Researcher: The target is a HEAT repeat-containing protein from Desulfofustis, possibly one domain of it: MDDELLQVIKDFLNMGHVDNIVAMFHRGACPFGWTGAILDDERLTVRLGVAVVFEELQRRRAERMGSAISSLMPLLASEHAYLRGDAITVLGFIATPEALELIRAQADDPHPLVREIVADILTEQPDRGEQSGS

The starting nanobody, numbered sequentially along its chain, is: QVQLVESGGGLVQAGGSLRLSCTASGRISSKDDLAWFRQAPGKEREFLATVRKRRRTKYYMDSVKGRFTISRDKGKNTVYLQMDSLKPEDTAVYYCTAFNFPNLKPLYWGQGTQVTVSS

Where does it sit?

Modeller: On a mostly helical face, where the target's hydrophobic Leu48, Val52 and Phe93 lie among acidic residues such as Asp19, Glu55 and Glu124. CDR2, CDR3 and some framework residues make the contacts. All structures and outcomes here are model predictions, plausible but untested by experiment.

Researcher: What do R54A in CDR2 and F101G and P102R in CDR3 do?

Modeller: The predicted effect is negative. The variant gives up Arg54's hydrogen bond to target Gln58 and alters the residues lying against target Val52 and Asp19. It has no reliable pose, so the cause is unclear.

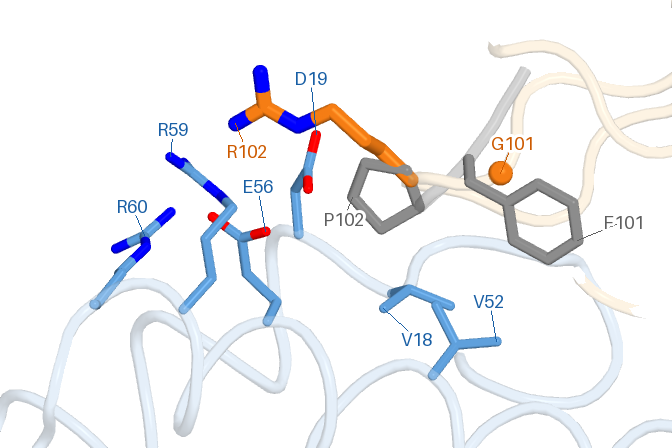
P102R and F101G near target Asp19, Val52 and Glu56, with old side chains gray, new ones orange and target residues blue. Each close-up shows one of several predicted models, with close polar atoms joined by dashes; a bond that most other predictions lack is treated as absent in the text.

Researcher: And R55M, Y59G and L104M?

Modeller: Predicted affinity is lower, and the placement is uncertain. Tyr59 covers target Leu48 and Ala51 and hydrogen-bonds to Glu55, which glycine cannot do. The methionines also replace residues touching the target, Arg55 at Gln58 and Leu104 at Gly16, Val18 and Leu48.

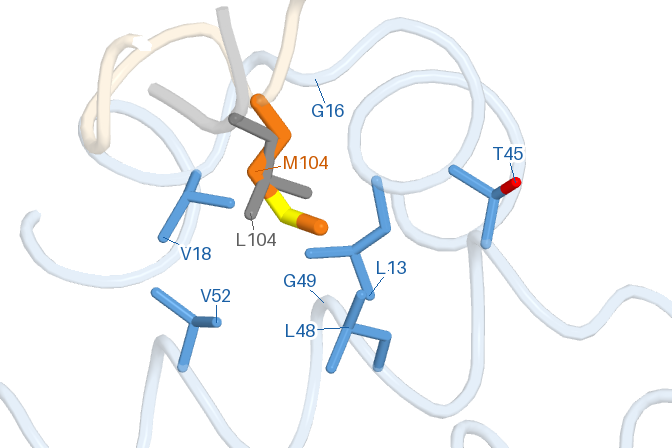
L104M beside target Gly16, Val18 and Leu48.

Researcher: How about R55K, Y59H and F101W?

Modeller: They are expected to reduce affinity. Charge and aromatic rings are kept, but reach and shape change opposite target Gln58, Leu48 and Val52. Without a dependable pose, no one mutation can be blamed. The starting design remains the incumbent.

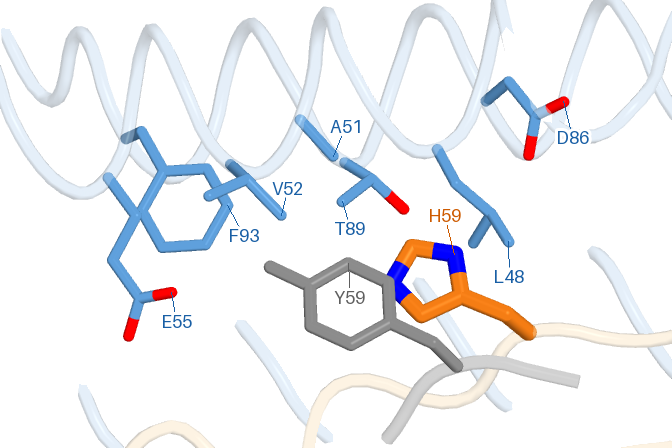
Y59H with target Leu48, Ala51 and Glu55.

Researcher: What about K53R and R55F in CDR2, with F101G?

Modeller: This is expected to be a far stronger binder, and becomes the incumbent. The pose shifts. Where Arg55 hydrogen-bonded to target Gln58, Phe55 nestles against Thr89, Gly92, Phe93, Asp120, Ile121 and Glu124, plausibly burying its ring. Arg53, replacing a lysine with no steady contact, forms a salt bridge with target Glu55, as does Arg54. Gly101 only grazes target Val52, and some packing by Phe47, Thr57 and Tyr59 is lost. The three mutations share the credit.

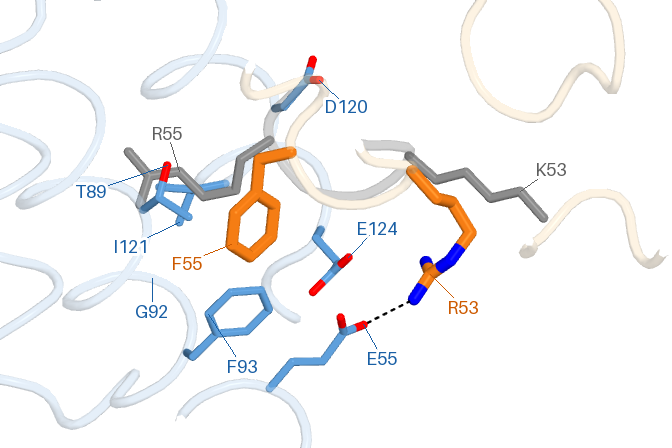
R55F and K53R with target Glu55, Phe93 and Ile121, the old binder laid onto the new pose.

Researcher: From there, F55V, G101R and N103S?

Modeller: Predicted affinity is much lower, with no trustworthy pose. Valine may be too short to span the target surface from Thr89 to Glu124 as Phe55 does. The two CDR3 positions hardly touch the target, though arginine adds bulk there.

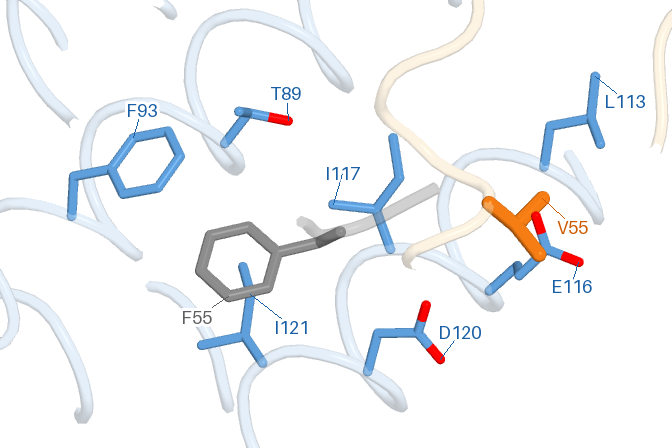
F55V near target Thr89, Phe93 and Ile121, laid onto the incumbent's pose.

Researcher: And T50K, R52L and Y59E, all in CDR2?

Modeller: The combination is computed to be highly unfavorable, and the model cannot place it reliably. Leucine cannot keep Arg52's salt bridge to target Glu55. Positions 50 and 59 both gain charges beside target Leu48, probably poor company for a hydrophobic side chain.

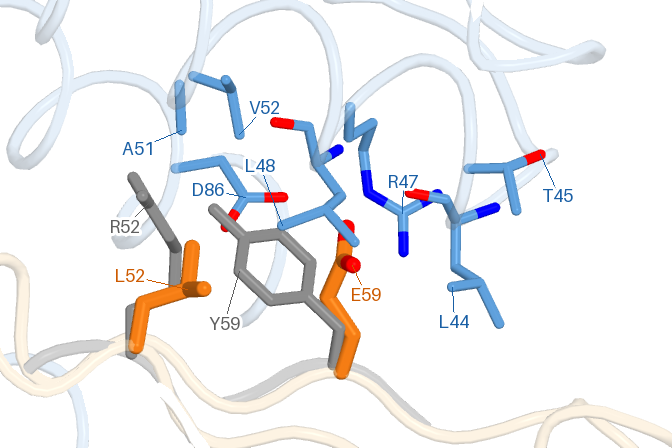
Y59E and R52L near target Arg47, Leu48 and Ala51, laid onto the incumbent's pose.

Researcher: What follows from T50Y, R56D and G101Y?

Modeller: A strongly negative predicted effect, without a settled pose. Arg56 pairs with target Glu116 and Asp120, which would likely repel aspartate. The tyrosines may also crowd target Leu48 and Val52.

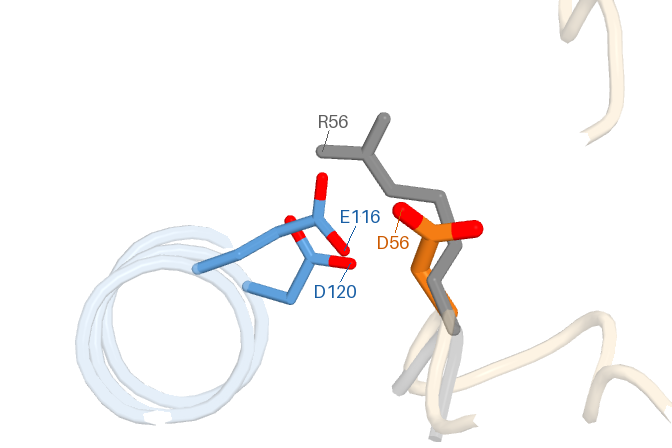
R56D with target Glu116 and Asp120, laid onto the incumbent's pose.

Researcher: How do R54I, F55G and P102L fare?

Modeller: They are expected to reduce affinity sharply. No firm pose emerges, but isoleucine cannot supply Arg54's salt bridges to target Glu55 and Glu124, and glycine removes Phe55's ring entirely. Pro102, which rests on target Val18, changes too.

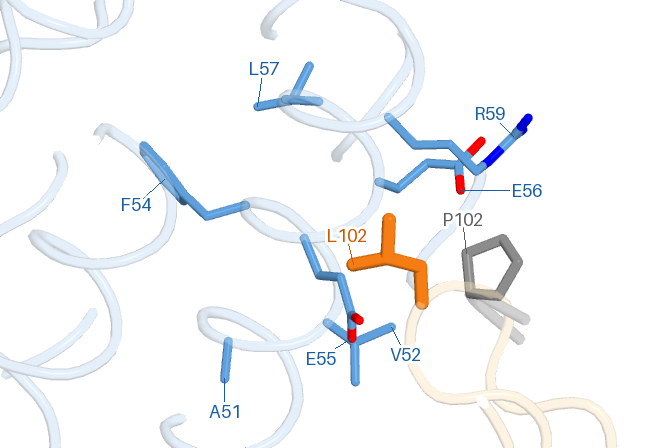
P102L near target Val52, Glu55 and Glu56, laid onto the incumbent's pose.

Researcher: And R54W, F55L and R56I?

Modeller: Predicted affinity is far lower, and the pose is doubtful. This stretch of CDR2 loses the arginines that pair with target Glu55, Glu124, Glu116 and Asp120, along with its phenyl ring. Hydrophobic side chains presumably cannot stand in for those charge pairs.

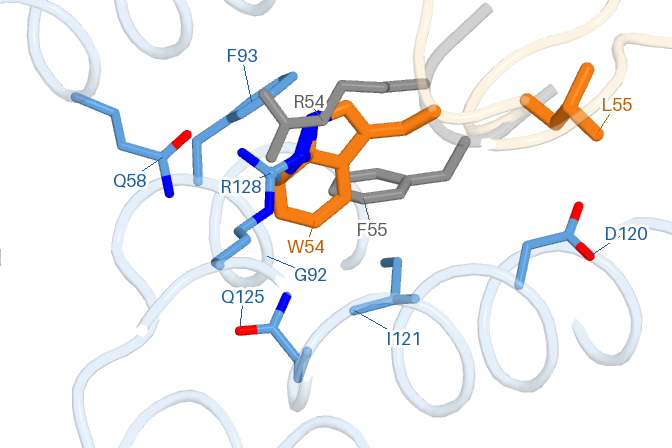
R54W and F55L near target Gln58, Phe93 and Ile121.

Researcher: What about I28D in CDR1, with P102R and L104W?

Modeller: These are expected to enhance affinity, giving a new incumbent. Arg102 trades proline's contact with target Val18 for salt bridges to Asp19 and Glu56 and packing against Val52, despite the like charges of Arg59 and Arg60 nearby. Leu104 touched target Gly16 and Val18, while the broader Trp104 covers Gly16, Leu44, Thr45 and Leu48. Position 28 has no steady contact either way. P102R also appeared in a variant predicted to be weaker, so its value may depend on pose and partners.

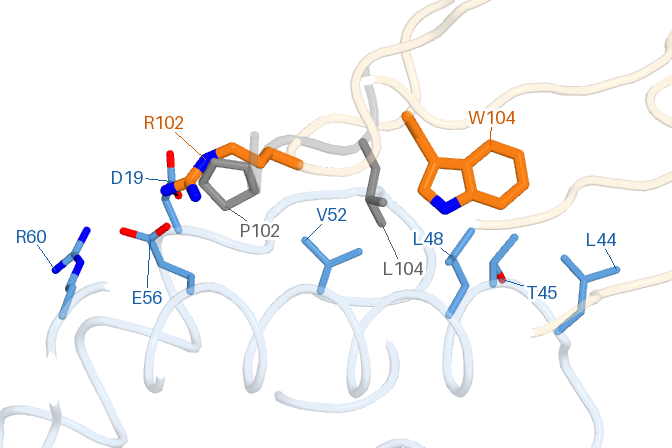
P102R and L104W with target Asp19, Leu44, Leu48 and Glu56.

Researcher: On that design, R56Q, K58D and N103S?

Modeller: The predicted effect is severely negative, leaving no credible pose. Arg56 and Lys58 both form salt bridges with target Glu116, and Arg56 with Asp120 too. Neutralizing one and reversing the other probably undoes that attraction. Asn103 only brushes target Gly16.

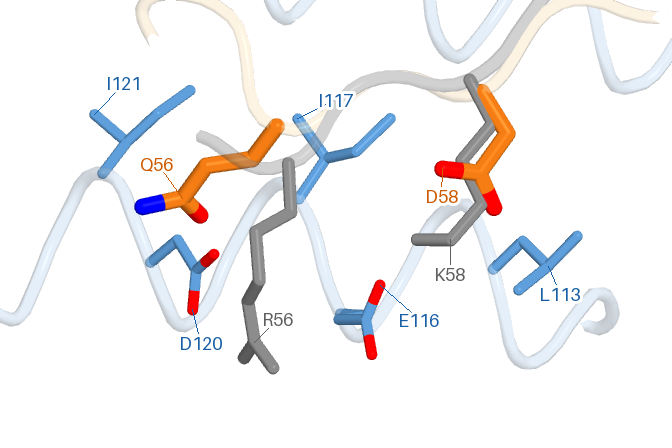
R56Q and K58D near target Glu116 and Asp120, laid onto the incumbent's pose.

Researcher: And R56Y, G101E and W104H?

Modeller: This is expected to be a weaker binder. Tyr56 leans on target Asp120 but forms neither of arginine's salt bridges. The smaller His104 merely skims the target around Gly16 and Leu48, and Glu101 adds little at Val52. Phe55 and Thr57 also lose some packing.

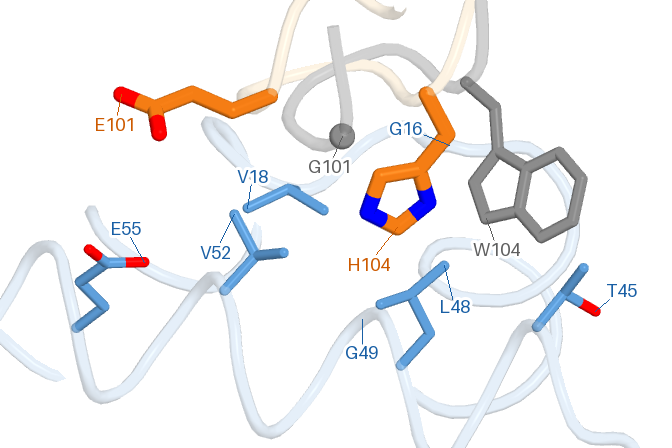
W104H and G101E with target Gly16, Leu48 and Val52.

Researcher: What do R56G, T57A and R102L give?

Modeller: Lower predicted affinity. Gly56 loses both salt bridges, and Ala57 lacks Thr57's hydrogen bond to target Thr89. Leu102 still touches target Val52 and Glu56 and makes backbone hydrogen bonds with Val18 and Asp19, but has no charge to pair. Tyr59's new hydrogen bond to target Asp86 apparently does not compensate.

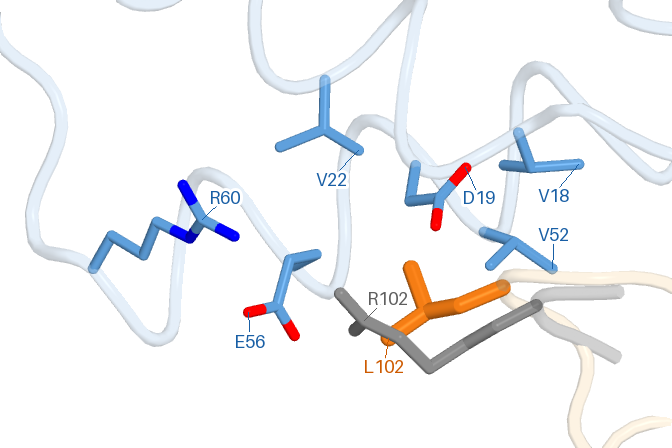
R102L with target Val18, Asp19, Val52 and Glu56.

Researcher: How about F55L, T57S and R102L?

Modeller: That set is computed to be very unfavorable, with no reliable placement. Serine keeps a hydroxyl but loses threonine's methyl near target Thr89 and Ile117. The previous variant held a pose with Leu102 and a smaller residue at 57, so I suspect the loss of Phe55's flat ring, though it is not isolated.

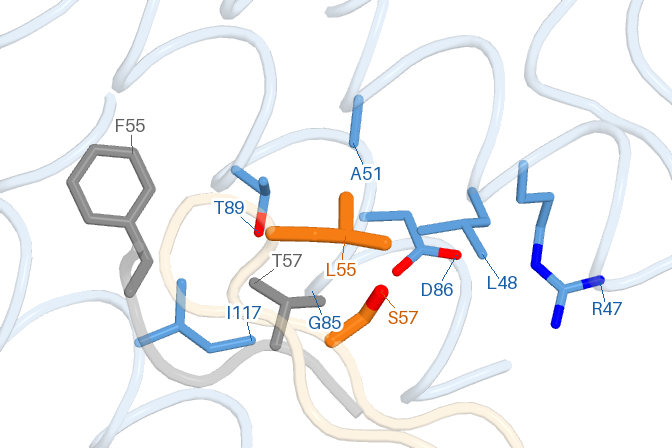
F55L and T57S near target Thr89 and Ile117, laid onto the incumbent's pose.

Researcher: And T57H, Y59W and N103Y?

Modeller: Predicted affinity is much lower. His57 keeps a hydrogen bond to target Thr89 and adds one to Asp86. Trp59 swaps target Arg47 for Ala51, and Tyr103 scarcely reaches Asp19. Phe55 gains a backbone hydrogen bond to target Glu124 but slips off Thr89 and Asp120, and Arg56 packs less against Glu116. Added bulk may displace CDR2, but the contacts do not explain so large a drop.

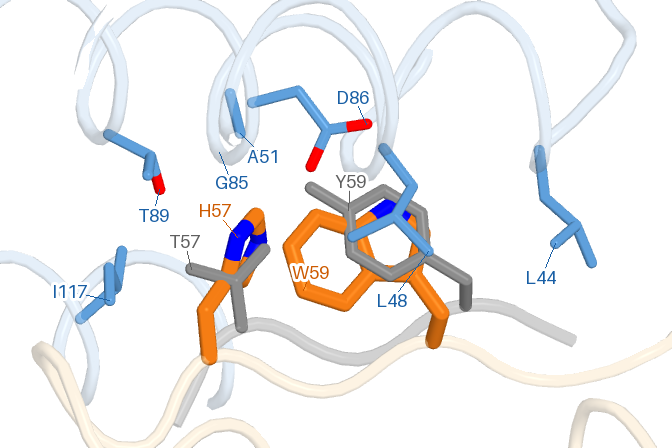
Y59W and T57H with target Leu48, Asp86 and Thr89.

Researcher: What about R52N, F55R and G101Y?

Modeller: They are expected to reduce affinity greatly, and the pose is unresolved. Asparagine cannot form Arg52's salt bridge to target Glu55, and position 55 returns to arginine, giving up the ring against target Phe93 and Ile121. Tyr101 again adds bulk near target Val52.

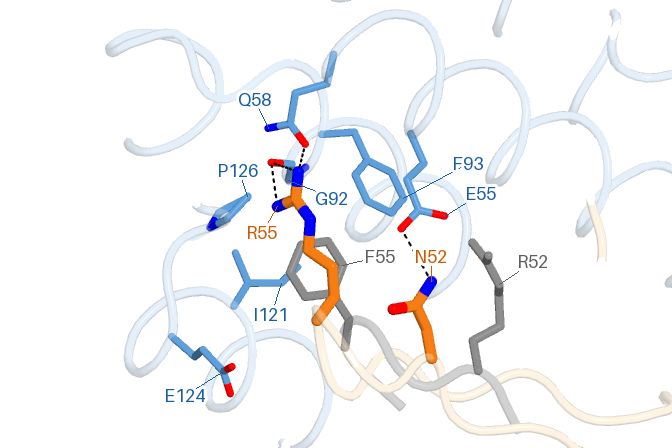
F55R and R52N near target Glu55, Phe93 and Ile121.

Researcher: Which design is best overall?

Modeller: The incumbent carrying I28D, K53R, R55F, F101G, P102R and L104W. Its modelled interface is confident, and its predicted affinity is far higher than at the start: QVQLVESGGGLVQAGGSLRLSCTASGRDSSKDDLAWFRQAPGKEREFLATVRRRFRTKYYMDSVKGRFTISRDKGKNTVYLQMDSLKPEDTAVYYCTAFNGRNWKPLYWGQGTQVTVSS

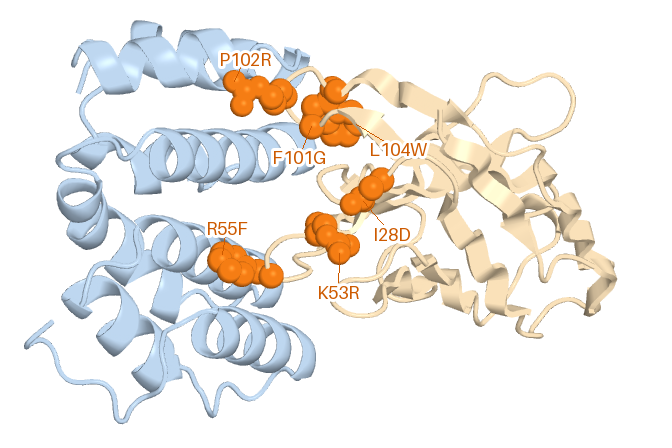
The final complex, target pale blue and binder pale orange, with side chains that differ from the start as orange spheres.

Researcher: So what does this target want?

Modeller: The predictions favor aromatic packing flanked by positive charge. Phe55 sits against target Gly92, Phe93 and Ile121, while Tyr59 and Trp104 cover target Leu44 and Leu48. Arg52 and Arg54 pair with target Glu55, Arg56 and Lys58 with Glu116, and Arg102 with Asp19 and Glu56. Framework Lys74 joins Arg56 at target Asp120. The compact Thr57 hydrogen-bonds to target Thr89. Asp28 and Arg53 are not among the final interface's main contacts.

The predictions argue against replacing Phe55, removing or reversing those positive charges, shrinking Trp104, or adding bulk at 57 and 101. Since mutations always came in threes, each single-position preference is an inference.